Changes to a minibinder against the cytochrome bc1 complex Rieske iron-sulfur subunit

The target is the Rieske iron-sulfur subunit of the cytochrome bc1 complex.

Target sequence: MNGPGTTRRTAVLAGAAGLAAAALTACGSDDEENGAEGDGGTENGGAENGGSDGGAEELTSTADVPVGGGTILDEQKLVVTQPTEGEFLAFSSICTHQGCPVSQVTEEGILCTCHGSVFALADGSVVEGPATEPLPAEPITVEGESILRG

Starting binder sequence: SEYLLREIRERYERFQRVAEEVEDEEFGARMRFIARRLLHNIENFMEDGLTEESIDDQFEYARSQLEEEGQYELIEILEEMAERFRRLYRASQ

Predicted complex (target, then binder):
Amino acid sequence: MNGPGTTRRTAVLAGAAGLAAAALTACGSDDEENGAEGDGGTENGGAENGGSDGGAEELTSTADVPVGGGTILDEQKLVVTQPTEGEFLAFSSICTHQGCPVSQVTEEGILCTCHGSVFALADGSVVEGPATEPLPAEPITVEGESILRG
Amino acid sequence: SEYLLREIRERYERFQRVAEEVEDEEFGARMRFIARRLLHNIENFMEDGLTEESIDDQFEYARSQLEEEGQYELIEILEEMAERFRRLYRASQ
């Protein structure tokens, strides 16, 4: 019950791409390898590691996510949706009923075909059971044509 | 086989007609949606890699929802579909 609420409406950045992307502001300090890192041990701890060496993980391109649909990222166990043009969201791709991976994304929703649960594209809420809990949301940032985790 | 799939489709169509007459329109629409997803999965179970257990569980979920609302005619139709699906699945193995 909790995921979507206020955070969803405020987390969706319509037109203000830089607002939630602290990484954007941190781009000016991109070389913060202070993490010898990956070493957060000593000198390298770095608070600075927020950016890490590759920066935020790129999940996929905006071009790979159909409007009114989505793309399943099996390795990351995520599904990225675009319920309306320019609005991108991400959720766990693990069905909350019994842990099957979701298998399809259509205009009807995010579909788990193990037992037939359907989740909404816009907020991961349950459209049809047997699942009773929403898919957990995963924060993402859109930068240009890239969709990044975080 | 094609014969069993045709019989499943015929029962699906009957299911849809009966569900359209359910007094609780929201419940009826919900059951029509569930049945449509079931038929889709039955038509594509080999391509989508669905197991007999997976589809049987979907039938059981639908049946439990119908039973809660006392929709016994719809349950009967659903059980006819499920029986034919099991035969279809076994014939495909």

Every structure and binding outcome here comes from computational prediction rather than measurement.

1. The binder mutant Gln58Leu + Tyr61Ala underperforms the starting design in silico. On helix 3, Gln58 hydrogen bonds to the backbone of target Thr113 and rests against target His115 and Gly116. Binder Tyr61 covers the target's Glu128, Gly129 and Pro130, hydrogen bonding to Glu128 and the Gly129 backbone. Neither new side chain can form such bonds, and the mutant has no reliable placement, though the blame cannot be divided between the changes.

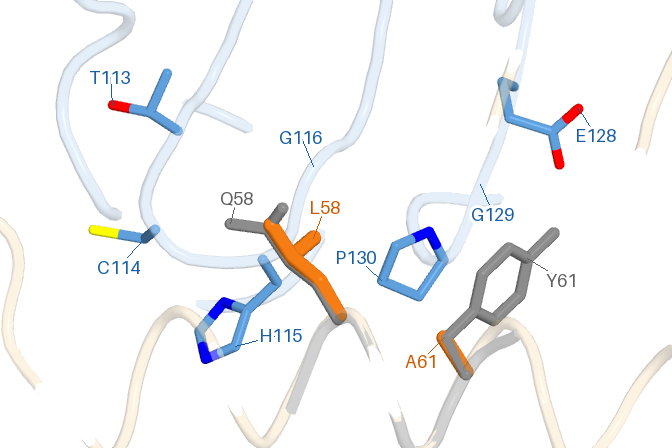
Gln58Leu + Tyr61Ala overlaid on the earlier pose near target Thr113, His115 and Glu128, with old side chains in gray, new ones in orange and target residues in blue. Dashes in these pictures mark polar contacts in a single prediction; the discussion ignores those that don't recur across predictions.

2. Arg36Asn underperforms the starting design. The arginine, on binder helix 2, forms a salt bridge with Glu108 in a target loop. Asparagine is shorter and neutral, so loss of that charge pair may be why the modelled complex becomes uncertain.

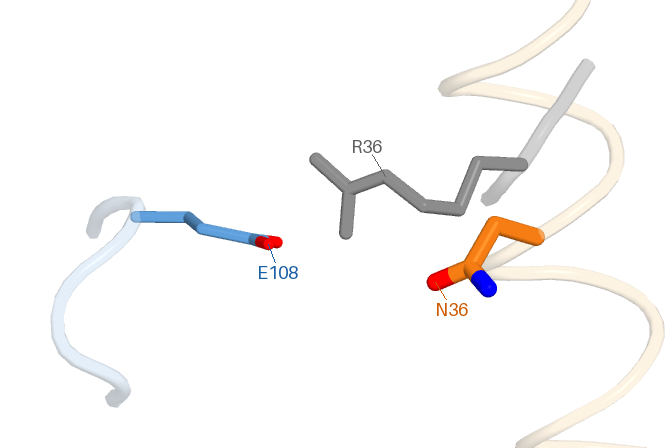
Arg36Asn beside target Glu108.

3. With Arg37Gly + Ser54Thr, the binder underperforms the start. Its Arg37 also pairs with target Glu108, while its Ser54 hydrogen bonds to the target's Thr113 backbone and touches Cys114. Glycine removes the charge and tends to loosen helices, and threonine adds a branch near the backbone. Either could explain the lack of a dependable pose.

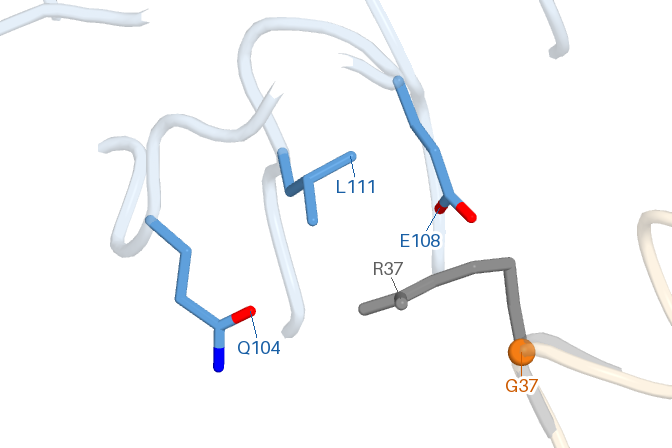
Arg37Gly superimposed on the earlier pose, with target Gln104, Glu108 and Leu111.

4. Asn41Arg underperforms the starting design in silico. Asn41, on binder helix 2, only grazes target Thr113, so there is little contact to lose. A long, charged side chain may not fit here, but the mutant's placement is too doubtful to confirm that.

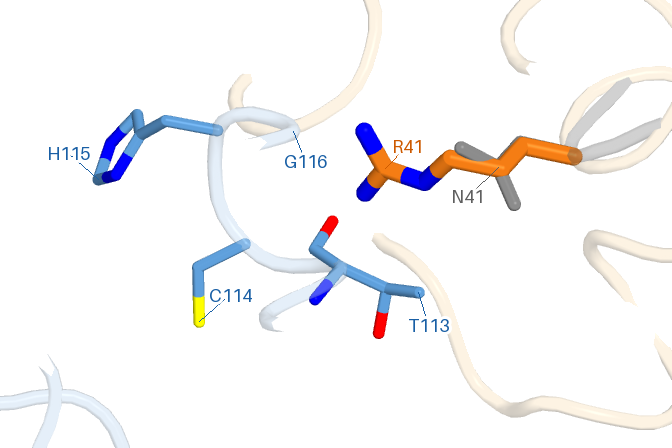
Asn41Arg laid over the earlier pose, alongside target Thr113 through Gly116.

5. Compared with the start, Arg37Tyr underperforms. Tyrosine offers a broad aromatic surface but cannot replace the salt bridge to target Glu108, and no convincing complex emerges. Both replacements at binder position 37 remove the positive charge, which suggests that it matters.

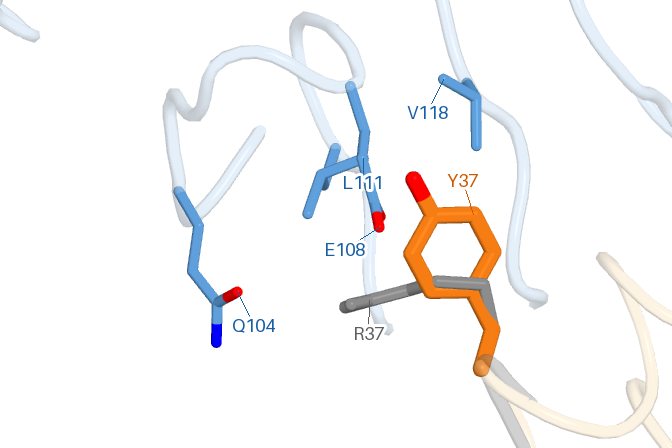
Arg37Tyr on the earlier pose, among target Gln104, Glu108, Leu111 and Val118.

6. Ser54Ala, on binder helix 3, underperforms the starting design. It deletes the hydroxyl that bonds to the backbone of target Thr113, and the docking becomes unreliable. Alanine may simply be too small to engage this target loop.

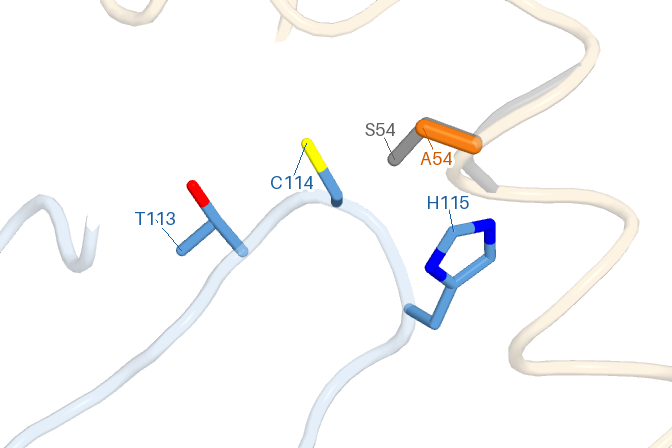
Ser54Ala overlaid on the earlier pose next to target Thr113, Cys114 and His115.

7. The Asp57Arg mutant underperforms the start in silico. Binder Asp57 lies against target His115 and hydrogen bonds to it. Arginine reverses the charge and adds considerable length, either of which could suit the histidine poorly, although its own contacts cannot be read with confidence.

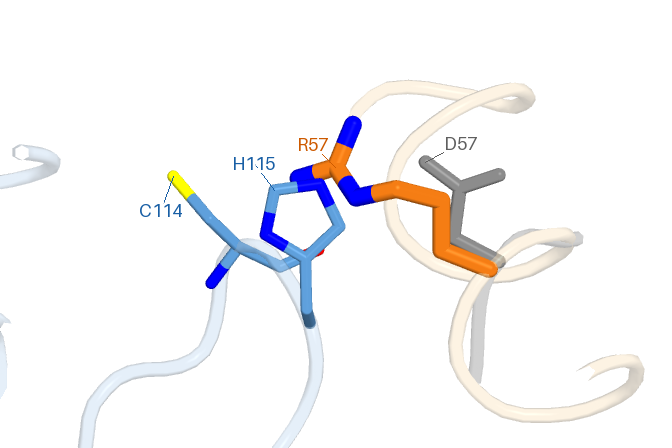
Asp57Arg set on the earlier pose, with target Cys114 and His115.

8. Phe45Ile underperforms the starting design, which remains the best design so far. Phe45, on binder helix 2, has no consistent contact with the target, so contacts do not explain the result or the mutant's uncertain placement. The ring might support the binder's own fold.

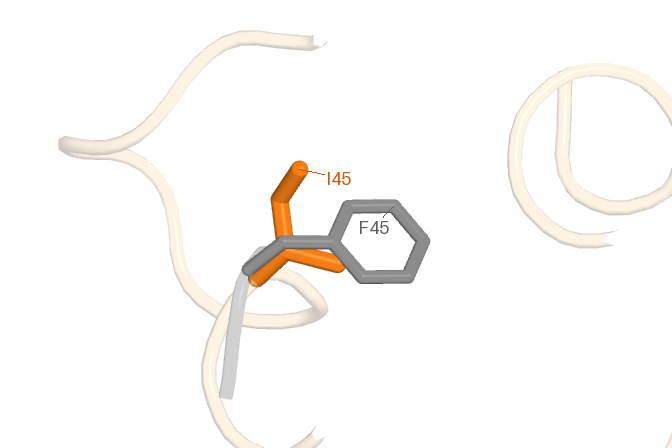
Phe45Ile on the earlier pose, with no target residue near enough to draw.

9. Against the start, Gln58His underperforms. The binder's glutamine reaches the backbone of target Thr113 while lying along target His115 and Gly116. Histidine can also hydrogen bond, yet it yields no trustworthy pose, so glutamine's reach and flexibility probably count as well as its polarity.

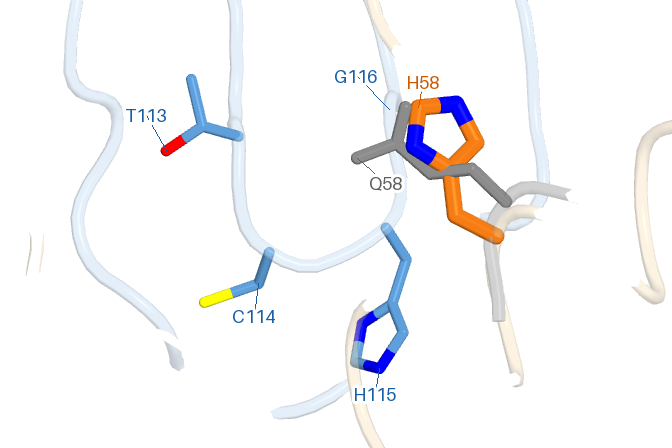
Gln58His with target Thr113, Cys114, His115 and Gly116.

10. Asp57Val + Gln65Leu outperforms the start in silico by a wide margin. On binder helix 3, Val57 gives up the hydrogen bond to target His115 but still sits against it, and Leu65 brushes target Glu128 where glutamine had no lasting contact. Binder Gln58 gains a hydrogen bond to the target's Cys114 backbone, while binder Asp48 loses its bond to target Gln104. A compact nonpolar group may suit the histidine ring, and leucine may steady the helix, but neither change is tested alone. Both are carried forward.

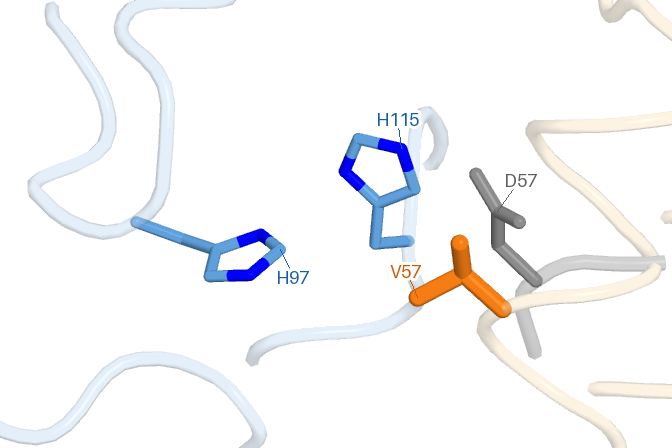
Asp57Val near target His97 and His115.

11. Adding Asp48Leu gives a mutant that outperforms the best design so far, and the change is kept. In this background the aspartate on binder helix 2 has no stable partner on the target, whereas leucine settles against target Thr113, plausibly using the threonine's nonpolar surface. The gain comes despite the loss of a hydrogen bond between binder Ser54 and the target's Cys114 backbone.

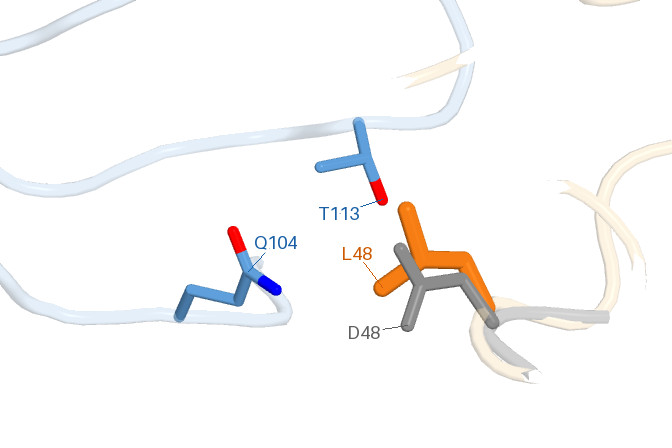
Asp48Leu near target Gln104 and Thr113, with the old binder overlaid on the new pose.

12. Ala29Glu performs about level with the best design so far and is not kept. Neither side chain holds a contact with the target from this spot on binder helix 2, which fits the added charge making little difference.

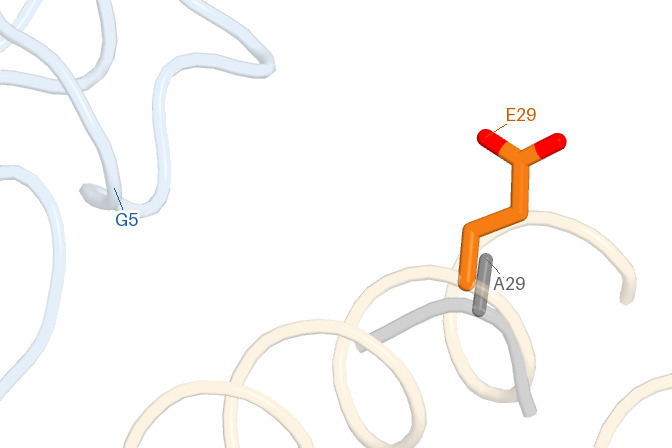
Ala29Glu shown with target Gly5.

13. Ser54Asn outperforms the best design so far in silico and is carried forward. By now the binder's serine only skims target Cys114 and His115, while asparagine makes fuller contact with Cys114. Extra reach is a likely reason, consistent with the result for the smaller alanine.

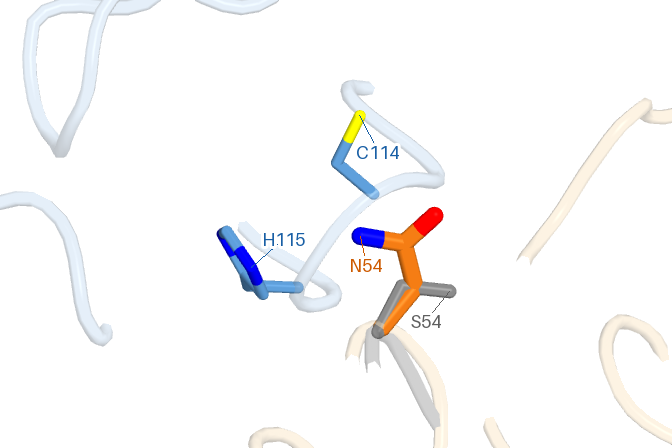
Ser54Asn beside target Cys114 and His115.

14. With Phe33Arg, the binder outperforms the best design so far, so this change stays too. The phenylalanine on helix 2 lies against target Glu108, Val118 and Glu128. The new arginine has only glancing contact with Glu108, but binder Arg37 now rests on target Val118. Removing the ring may make room for Arg37, and a positive charge may suit this acidic patch even without a new salt bridge.

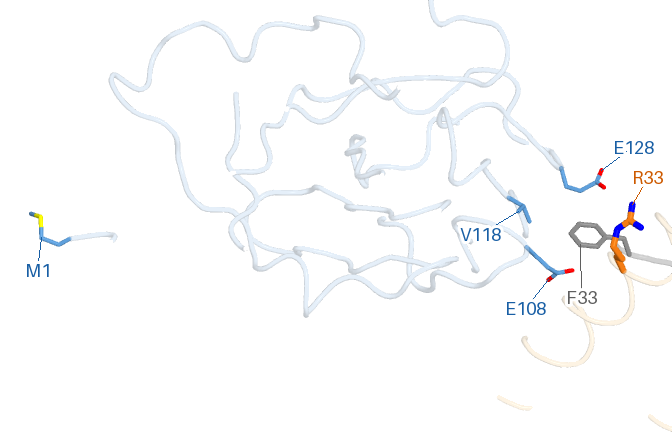
Phe33Arg with target Glu108, Val118 and Glu128.

15. Leu50Phe + Tyr61Gln underperforms the best design so far by a large margin and is dropped. Leu50, in a binder loop, leans on target Thr113, and binder Tyr61 spans target Glu128 to Pro130. The mutant cannot be placed reliably. Glutamine lacks the tyrosine's flat ring, and phenylalanine may crowd the threonine, but their effects cannot be separated.

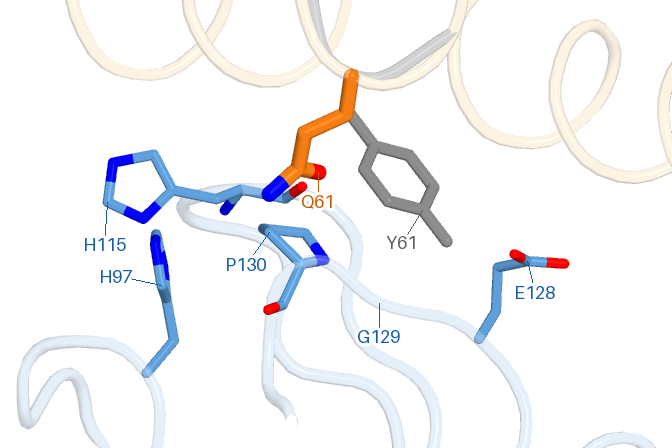
Tyr61Gln laid over the earlier pose, with target His97, His115 and Glu128 through Pro130.

16. Asn54Met roughly matches the best design so far in silico, and the binder keeps Asn54. Methionine preserves the contact with target Cys114 and extends to target His115 with no clear benefit. Once the side chain reaches Cys114, its polarity seems to matter little.

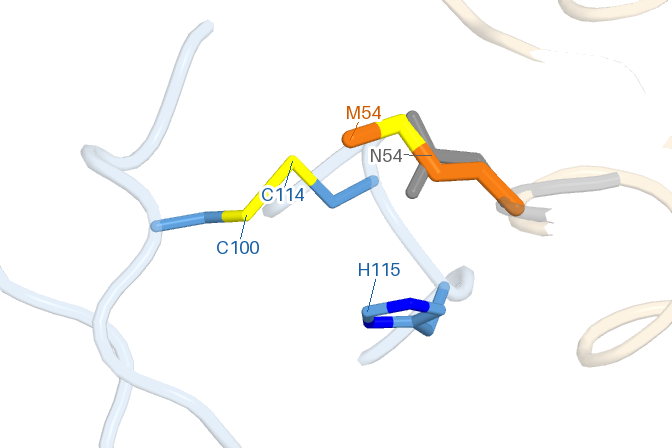
Asn54Met near target Cys100, Cys114 and His115.

The best design overall carries Phe33Arg + Asp48Leu + Ser54Asn + Asp57Val + Gln65Leu. It far outperforms the start in silico, and its interface is predicted with confidence.

Final binder sequence: SEYLLREIRERYERFQRVAEEVEDEEFGARMRRIARRLLHNIENFMELGLTEENIDVQFEYARSLLEEEGQYELIEILEEMAERFRRLYRASQ

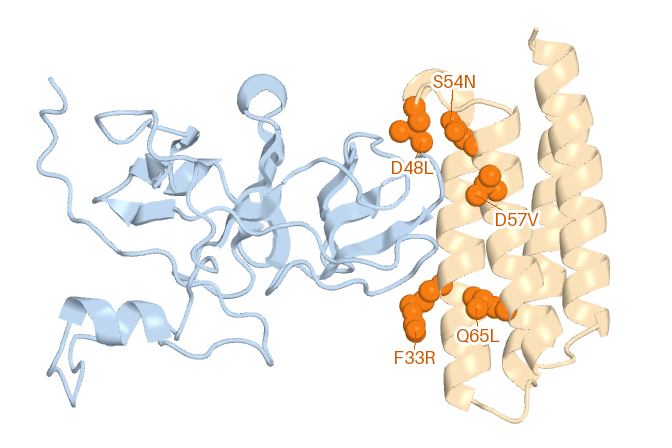
The whole final complex, with the target in pale blue, the binder in pale orange and side chains that differ from the start as orange spheres.

Against this target, the predictions favor positive charge on binder helix 2 facing the acidic residues: Arg30 pairs with target Glu128, Arg36 and Arg37 pair with target Glu108, and arginine is preferred to phenylalanine at position 33. They also favor leucines at binder positions 48 and 50 around target Thr113, which binder Asn41 touches as well. Binder Ile34 rests on target Glu128 and binder His40 hydrogen bonds to target Gln104, though these positions, like 30, are never varied.

On binder helix 3, the favored arrangement has asparagine or methionine at 54 reaching target Cys114, Val57 against target His115 (tested only with binder Leu65), Gln58 bonding to the target's Thr113 and Cys114 backbone, and Tyr61 covering target Glu128 to Pro130. The predictions argue against removing the binder's charge at 36 or 37, placing arginine at 41 or 57, shrinking 54 to alanine, or using isoleucine at 45 or histidine at 58. Replacing Tyr61 also looks unfavorable, although that evidence comes only from paired changes.